A binder that spans both loop and helix must solve two chemical problems at once: it has to satisfy exposed backbone groups with hydrogen bonds, and it has to cover nonpolar side chains without stranding the charged ones beside them. The recombination enhancement function (Ref) nuclease presented such a surface to a nanobody. All structures and outcomes described here were computational predictions, and none came from an assay.

Target sequence: MRSGWRLSDIMQSIINGNRKDRCYICGRYGSMQEHHMMHGTANRRNAEHYGLKVYLCPRCHHRVHCEPGGELDLELKKLAQAEFERKWGHKEWMKVFQKNYL

Starting nanobody: QVQLVESGGGVVQPGRSLRLSCAASGSYPFLPYMGWYRQAPGKQRELVASISYDSSNTNYADSVKGRFTISRDNSKNTMYLQMNSLKPEDTAVYYCYALPGYYGGSVLDNPDAYWGQGTQVTVSS

Folding the sequences together gives this model.
């Protein structure tokens, strides 16, 4: 447990308009799966910490995972970086995730 | 900030076609929902069409169903409205919009919505 973190620093999601009942990609209602926008052991943990998550229906979630580095996957990573940088800046993004998608 | 720029408007005779484009640019690269509103002289803006990121979920106003087709090309960050069989009542300023995500209620009431400057479509003989 990081001693400097407060409960308010652990976010559900910082992505605007992210809803538990609608797919972020196709807009359909239903049961959604939580998608961490950054992948890898450390990246996934940091995505959880910084709220870099969206809700996707099973079909769209499968599409993103079936094509790592594909169009959908890359667009979600760009969005994650853009929203992160609005809050914490580019230098912090590079410190945490070590790769520039923008 | 996202900037939306419409193009393709003009003056055409009834029964003809126009294709509107809306190009998105800026520091916010992902726009899951886009669409078109229009505003005729003396009227409020009304929804014309909307489209999801993957184009699998489209919606049309009853007055344009069967005549207008919305589409998008995410590789160009551009949305299109193909307007066939144009009628004088389609005369309006057409505005593209984009949303960063889902919100309840009307797009017109959403402070996070991005809007273009509008493009004039005039259908007259």
């Amino acid at each position: 447990m990081r001693s400097g973190w407060r409960l308010s620093d652990i976010m559900q999601s910082i992505i605007n308009g992210n809803r538990k009942d609608r797919c972020y990609i196709c807009g359909r209602y239903g049961s959604m799966q939580e998608h961490h926008m950054m992948h890898g052991t450390a990246n996934r943990r940091n995505a959880e910490h910084y709220g870099l998550k969206v809700y996707l229906c099973p079909r769209c979630h499968h599409r993103v995972h079936c094509e790592p580095g594909g169009e959908l996957d890359l667009e979600l990573k760009k969005l994650a970086q853009a929203e992160f940088e609005r809050k914490w800046g580019h230098k912090e993004w590079m410190k945490v995730f070590q790769k520039n998608y923008l | 900030q996202v900037q939306l720029v419409e193009s393709g408007g003009g003056v055409v005779q009834p029964g003809r076609s126009l294709r509107l484009s809306c190009a998105a640019s800026g520091s916010y690269p992902f726009l899951p929902y886009m669409g078109w509103y229009r505003q005729a002289p003396g009227k409020q803006r009304e929804l014309v069409a909307s489209i999801s990121y993957d184009s699998s979920n489209t919606n049309y106003a009853d007055s344009v169903k069967g005549r207008f087709t919305i589409s998008r090309d995410n590789s160009k960050n551009t949305m299109y409205l193909q307007m066939n069989s144009l009628k004088p009542e389609d005369t309006a300023v057409y505005y593209c919009y984009a949303l960063p995500g889902y919100y309840g209620g009307s797009v017109l009431d959403n402070p996070d919505a991005y809007w273009g400057q509008g493009t004039q479509v005039t259908v007259s003989s």

Residues are numbered sequentially along each chain, without an antibody numbering scheme. Each design was made from, and compared with, the best sequence so far, called the incumbent.

## Design 1: Gly104Ser

Gly104, in the nanobody's third binding loop (CDR3), had no steady contact with the target. With serine there, the design ranked worse, and no binding mode could be placed reliably. The loop may have needed a backbone conformation that glycine adopts more easily.

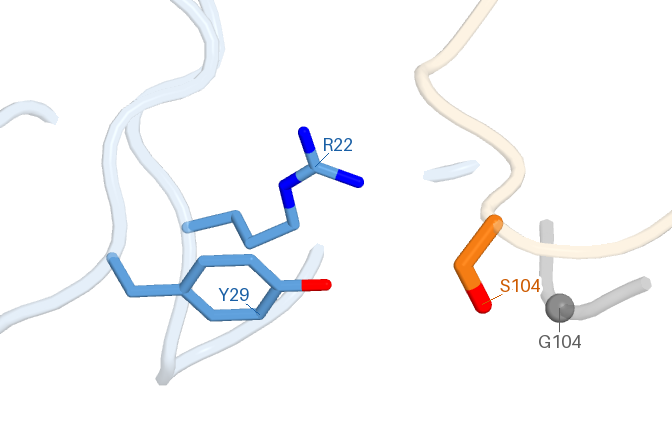
Gly104Ser, overlaid on the incumbent's pose, with the old residue in gray, the new in orange, and target Arg22 and Tyr29 in blue. Throughout, dashed lines are the polar contacts of just the one model drawn; the text follows the consensus of the predictions, so the two can differ.

## Design 2: Pro32Thr/Gly104Ser

The same serine was paired with a mutation of CDR1's Pro32, which rested against target Tyr24. Predicted affinity was lower, and the complex was again uncertain. Because Gly104Ser had done this alone, little could be concluded about the threonine.

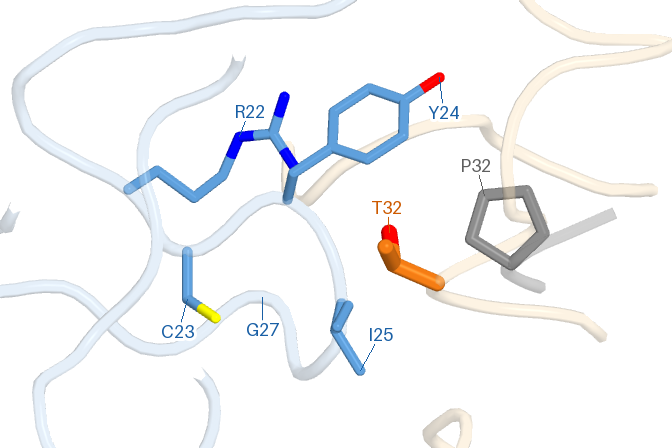
Pro32Thr, with target Arg22, Cys23, Tyr24, Ile25 and Gly27.

## Design 3: Asp54Pro/Tyr103His

Asp54 in CDR2 lay against target Ile25 and Cys26 and formed a salt bridge with Arg63, while Tyr103 in CDR3 touched target Gly17. The double mutant ranked worse and lacked a dependable pose. Proline cannot form a salt bridge, which offered one explanation, but the histidine could also have contributed.

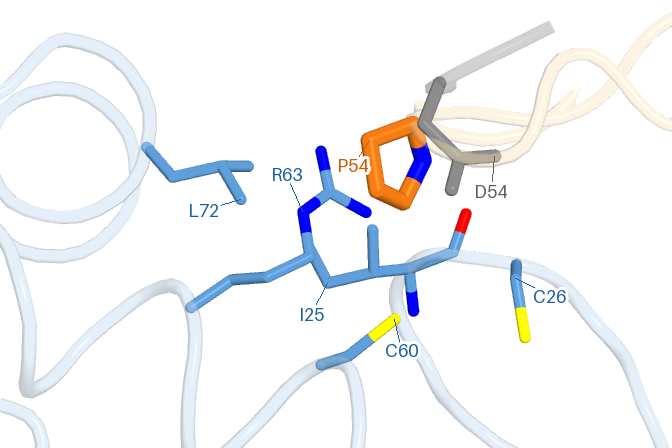
Asp54Pro, overlaid on the incumbent's pose, with target Ile25, Cys26 and Arg63.

## Design 4: Phe30Met/Tyr33Leu

Both mutations removed rings from CDR1. Phe30 contacted target Tyr24, Ile25, Glu75 and Leu79; Tyr33 hydrogen-bonded to the backbone of target Cys23 and touched Gly27. Predicted affinity was far higher, and this design became the incumbent.

Met30 lay against target Tyr24 and Leu76, whereas Leu33 made no steady contact. The binder's Pro29 now reached target Leu79 and Ala82, and its Asn57 reached target Arg28. Flexible methionine may have fitted better between loop and helix, or removing the tyrosine may have let the nanobody settle differently. Neither mutation could be credited alone.

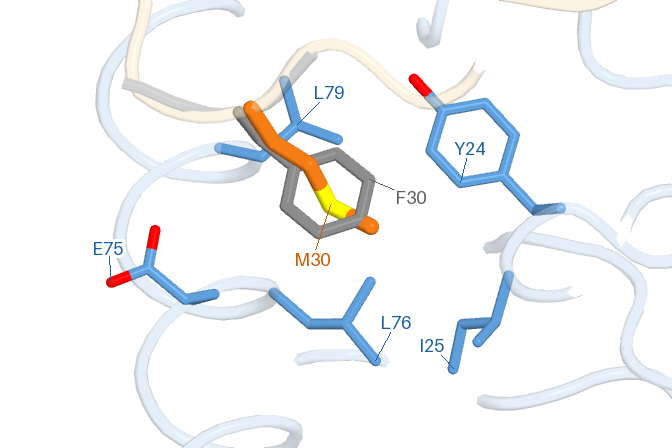
Phe30Met, with target Tyr24, Ile25, Glu75, Leu76 and Leu79.

## Design 5: Tyr28Phe/Pro100Leu

Tyr28 in CDR1 touched target Leu79 and hydrogen-bonded to Glu83. Pro100 in CDR3 bonded through its backbone to target Tyr24. Replacing both gave a far worse ranking.

Leu100 kept the backbone bond, and the binder's Tyr103 gained a bond to target Asn16, but Phe28 had no lasting contact. The tyrosine hydroxyl had probably helped anchor the ring, although losing proline's rigidity might also have been costly.

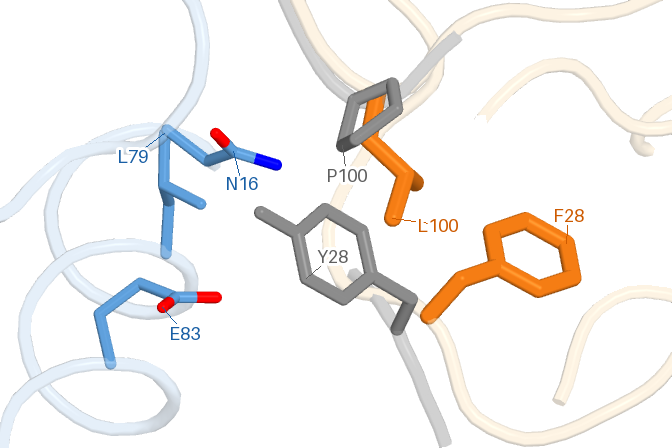
Tyr28Phe/Pro100Leu, with target Asn16, Leu79 and Glu83.

## Design 6: Asn57Lys

In CDR2, Asn57 hydrogen-bonded to the backbone of target Cys26 and leaned on Arg28. Lysine left predicted affinity far lower. It formed a salt bridge with target Glu71, but in a different binding pose. The new charge pair apparently could not replace the arrangement that the short, neutral amide had supported.

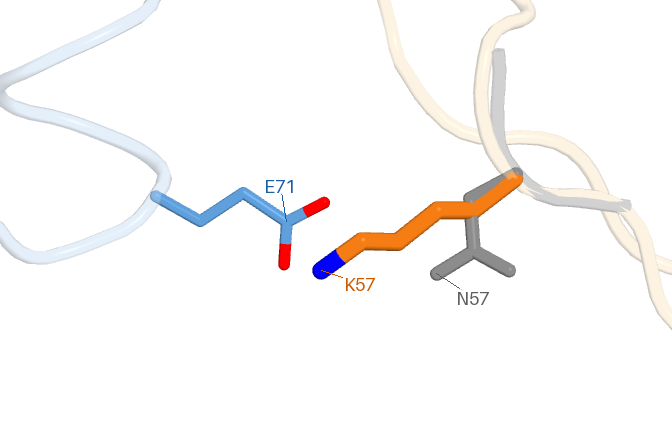
Asn57Lys and target Glu71, with the incumbent overlaid on the new pose.

## Design 7: Ser52Tyr

Ser52 in CDR2 sat against target Cys26 and hydrogen-bonded to its backbone. The tyrosine variant ranked far worse.

Tyr52 touched target Arg22, Cys26 and Gly27 and bonded to Arg22. Although other new bonds appeared, the binder lost backbone bonds from Tyr53 to target Ile25 and from Ser56 to target Arg28. The bulky ring probably pushed CDR2 out of register.

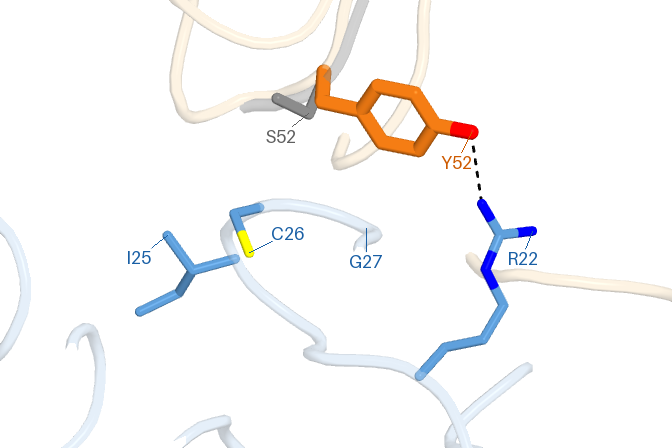
Ser52Tyr, with target Arg22, Ile25, Cys26 and Gly27.

## Design 8: Tyr28Gln/Pro29Met

These CDR1 neighbors faced a target helix, Tyr28 at Leu79 and Glu83, and Pro29 at Lys78, Leu79 and Ala82. The ranking was essentially unchanged, so the incumbent stayed.

Gln28 only grazed target Lys78, and Met29 brushed target Glu83, while the binder's Tyr53 gained contact with target Ile25. A loss from one mutation might have concealed a gain from the other.

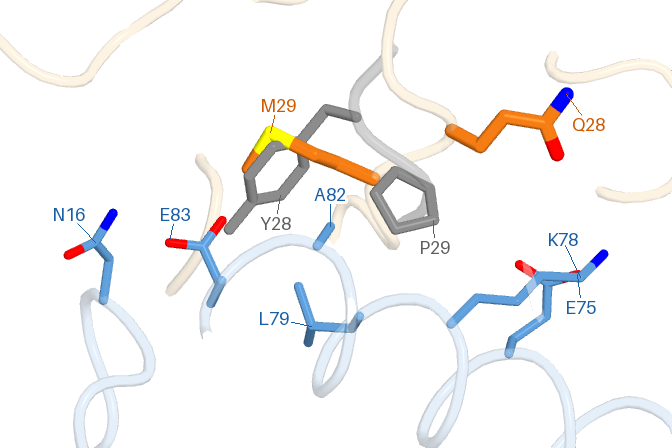
Tyr28Gln/Pro29Met, with target Lys78, Leu79, Ala82 and Glu83.

## Design 9: Pro29Ile

Pro29, against target Lys78, Leu79 and Ala82, was next mutated alone. Predicted affinity was higher, and Ile29 was carried forward.

The isoleucine itself made no steady contact. Instead, neighboring Tyr28 gained hydrogen bonds to the backbone and side chain of target Glu75 and met Lys78. Removing proline's constraint probably allowed the loop to present that tyrosine more favorably.

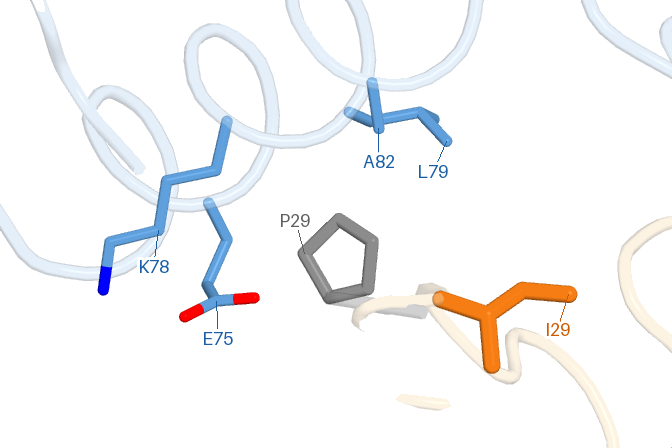
Pro29Ile, with target Glu75, Lys78, Leu79 and Ala82.

## Design 10: Ile29Pro/Met30Phe

Two starting residues were restored, replacing Ile29, which had no steady partner, and Met30, which touched target Tyr24, Leu76 and Leu79. The design ranked worse.

Pro29 stayed clear of the target, and Phe30 met target Tyr24, Glu75 and Leu79 but missed Leu76. Methionine may have reached that leucine more easily, though undoing Pro29Ile could itself have explained the decline.

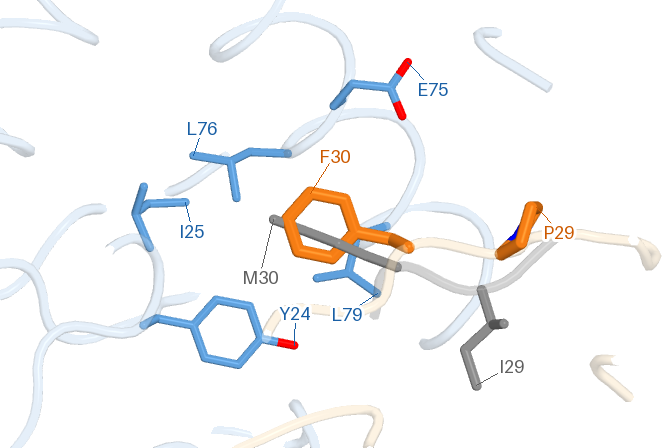
Ile29Pro/Met30Phe, with target Tyr24, Glu75, Leu76 and Leu79.

## Design 11: Pro32Arg/Tyr102Leu

Pro32 touched target Tyr24. Tyr102 in CDR3 paired its backbone with that of target Gly17 and lay among Arg19, Arg22, Tyr24 and Gly27. Predicted affinity was far lower after these mutations, and no reliable pose emerged. Arginine may have been too large or too positive beside an arginine-rich loop, and leucine lacked tyrosine's broad, flat face.

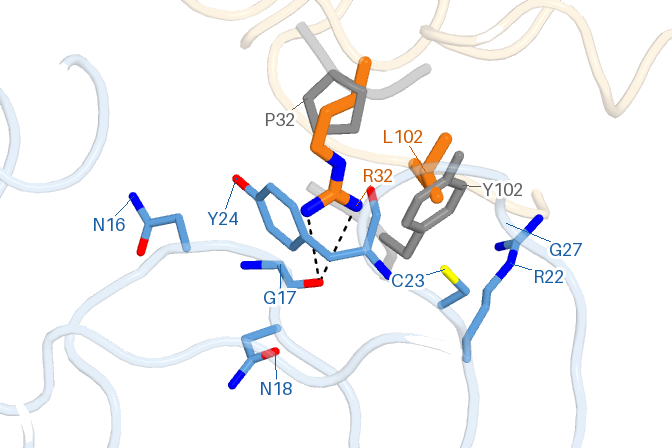
Pro32Arg/Tyr102Leu, with target Gly17, Arg22, Tyr24 and Gly27.

## Design 12: Tyr53Asn/Tyr102Phe

Tyr53 in CDR2 shared a backbone hydrogen bond with target Ile25 and covered Ile25 and Leu72. It was mutated together with Tyr102, which lay on the arginine-rich loop. The pair ranked far worse, and its placement was uncertain. A small polar amide probably covered the aliphatic patch poorly, but this design alone could not apportion the loss.

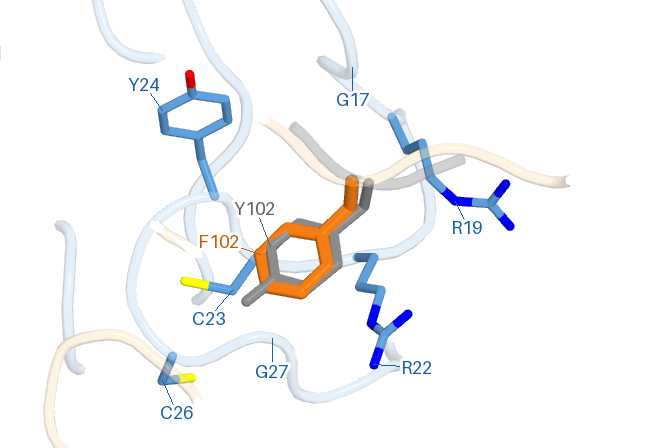
Tyr102Phe, with target Gly17, Arg19, Arg22 and Tyr24.

## Design 13: Tyr103Ser

The binder's Tyr103 rested on target Gly17. With serine in its place, predicted affinity was lower. Ser103 made only glancing contact with target Arg19. Glycine leaves the backbone open for a ring to lie against, and serine was probably too short to use that surface.

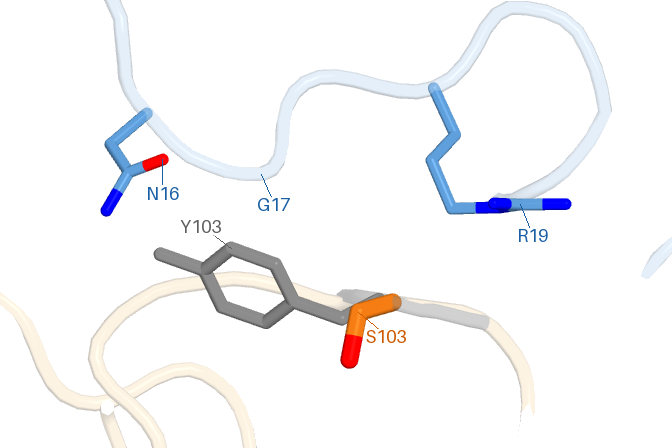
Tyr103Ser, with target Asn16, Gly17 and Arg19.

## Design 14: Tyr28Val/Asp54Arg

Tyr28 now bonded to target Glu75 and touched Lys78, Leu79, Ala82 and Leu102, while Asp54 retained its salt bridge to target Arg63. Mutating both produced a far worse ranking and no trustworthy pose. Valine lacked tyrosine's reach and hydroxyl, and arginine would have faced a like charge. Either change could have been responsible.

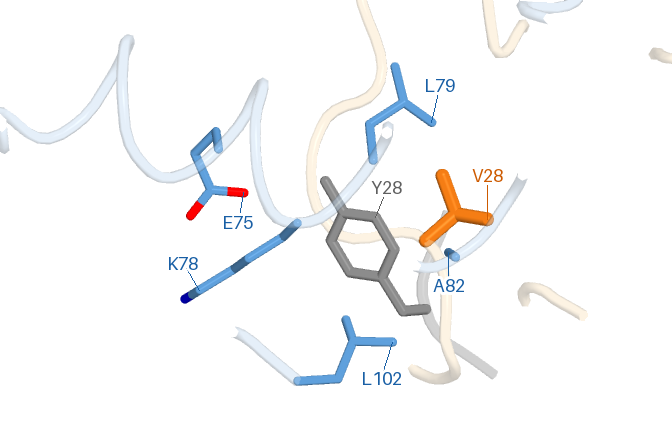
Tyr28Val, with target Glu75, Lys78, Leu79, Ala82 and Leu102.

## Design 15: Tyr102Phe

This mutation removed only the hydroxyl of the binder's Tyr102, which contacted target Gly17, Arg19, Arg22, Tyr24 and Gly27. The design ranked worse.

Phe102 kept the same partners. Elsewhere, Ser52 gained a bond to the backbone of target Cys26, and Tyr28 lost touch with target Ala82. The hydroxyl seemed to matter, but the contacts did not explain why. The larger drop in design 12 suggested that Tyr53Asn had carried its own cost.

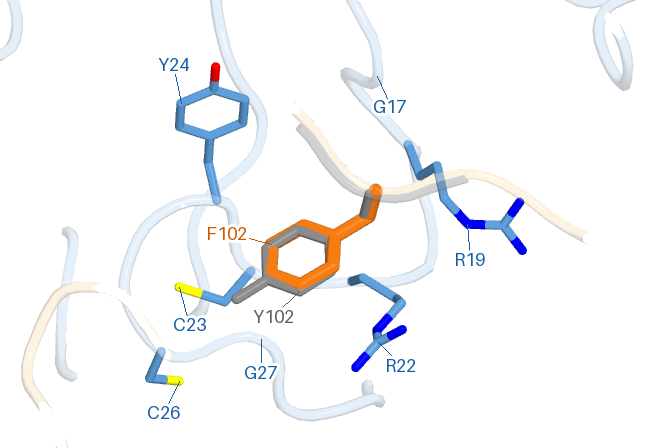
Tyr102Phe, with target Gly17, Arg19, Arg22, Tyr24 and Gly27.

## Design 16: Asp112Asn

Asp112 in CDR3 had no steady target contact. Neutralizing it left predicted affinity about the same, and the incumbent was retained.

Asn112 skimmed target Asn16, to which the binder's Tyr103 gained a hydrogen bond, and Tyr28 and Met30 both gained packing against target Glu75. These additions evidently brought little net benefit.

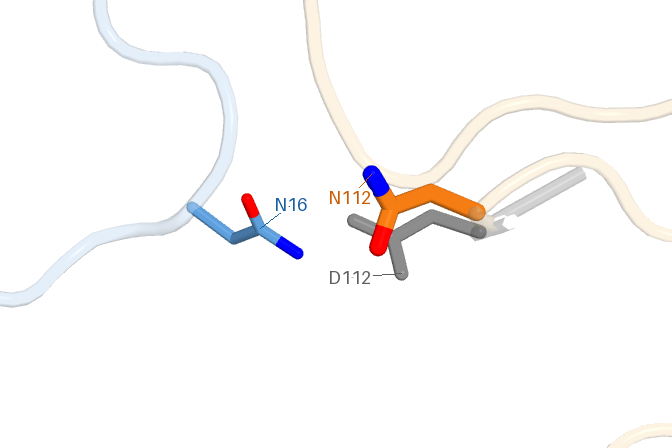
Asp112Asn, with target Asn16.

## Design 17: Tyr28Gly/Tyr53Ile

Tyr28 lay along the target helix from Glu75 to Ala82, and Tyr53 covered target Ile25 and Leu72. Without these rings, the design ranked far worse.

Gly28 had no steady contact, and Ile53 kept its backbone bond and packing with target Ile25 but missed Leu72. Met30 also lost target Leu76, and Tyr102 lost target Arg19, suggesting that the pair of mutations had loosened the wider interface.

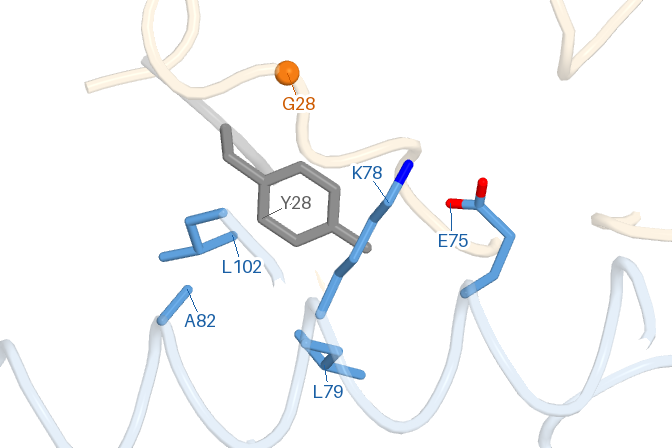
Tyr28Gly, with target Glu75, Lys78, Leu79, Ala82 and Leu102.

## Design 18: Pro32Thr/Asp112Asn

Pro32, against target Tyr24, was mutated along with Asp112, which had no steady partner. Predicted affinity was higher, and both mutations were kept.

Thr32 still touched target Tyr24, and Asn112 just reached target Asn16. Tyr28 and Met30 gained packing against target Glu75, and Tyr28 added a hydrogen bond to the backbone of target Leu79. Since Asp112Asn alone had been neutral, the gain pointed to threonine, alone or in combination, perhaps because it let CDR1 adjust. In design 2, any such benefit could have been hidden by Gly104Ser or absent in the earlier CDR1.

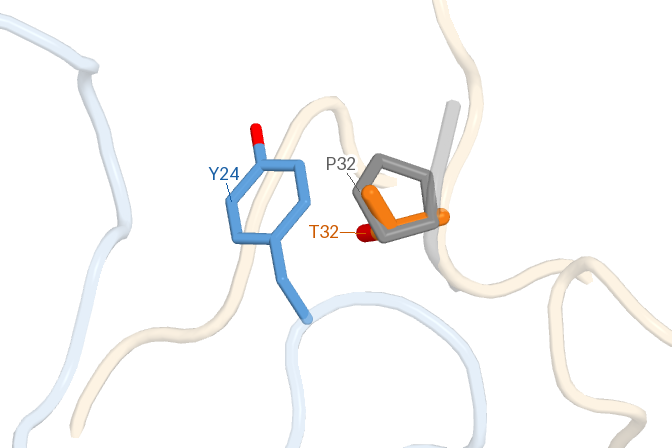
Pro32Thr, with target Tyr24.

## What the predictions favored

Design 18 was the best overall. It carried Pro29Ile/Phe30Met/Pro32Thr/Tyr33Leu/Asp112Asn, ranked far better than the starting nanobody, and had a confidently predicted interface.

Final sequence: QVQLVESGGGVVQPGRSLRLSCAASGSYIMLTLMGWYRQAPGKQRELVASISYDSSNTNYADSVKGRFTISRDNSKNTMYLQMNSLKPEDTAVYYCYALPGYYGGSVLDNPNAYWGQGTQVTVSS

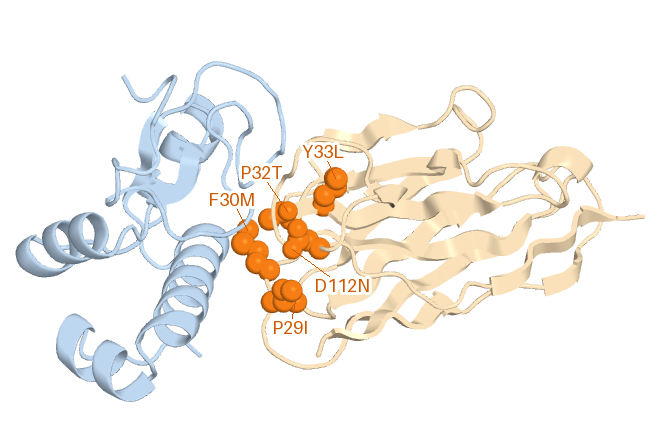
The final complex, with the target in pale blue, the binder in pale orange, and side chains that differ from the start as orange spheres.

In CDR1, the predictions favored tyrosine at 28, combining packing along the target helix with hydrogen bonds to Glu75 and the Leu79 backbone. Isoleucine at 29 and threonine at 32 were preferred to proline, apparently because they helped position that tyrosine. Flexible Met30 bridged target Tyr24 and the helical leucines, although its benefit was never separated from that of Leu33.

In CDR2, they favored a small residue at 52, an aromatic at 53 reaching target Leu72, an acid at 54 facing target Arg63, and a neutral amide at 57 for the target's Cys26 backbone. The evidence for 53 and 54 came only from paired mutations. In CDR3, they favored tyrosines at 102 and 103 against the target loop around Gly17, followed by glycine at 104.

The changes to avoid, by these predictions, were bulk at 52, lysine at 57, serine at 104 and, in most cases, trimming the tyrosines at 28, 53, 102 and 103. Arginine at 32 or 54 was also suspect. New contacts did not raise predicted affinity when they came at the expense of CDR2's existing hydrogen bonds to the target backbone.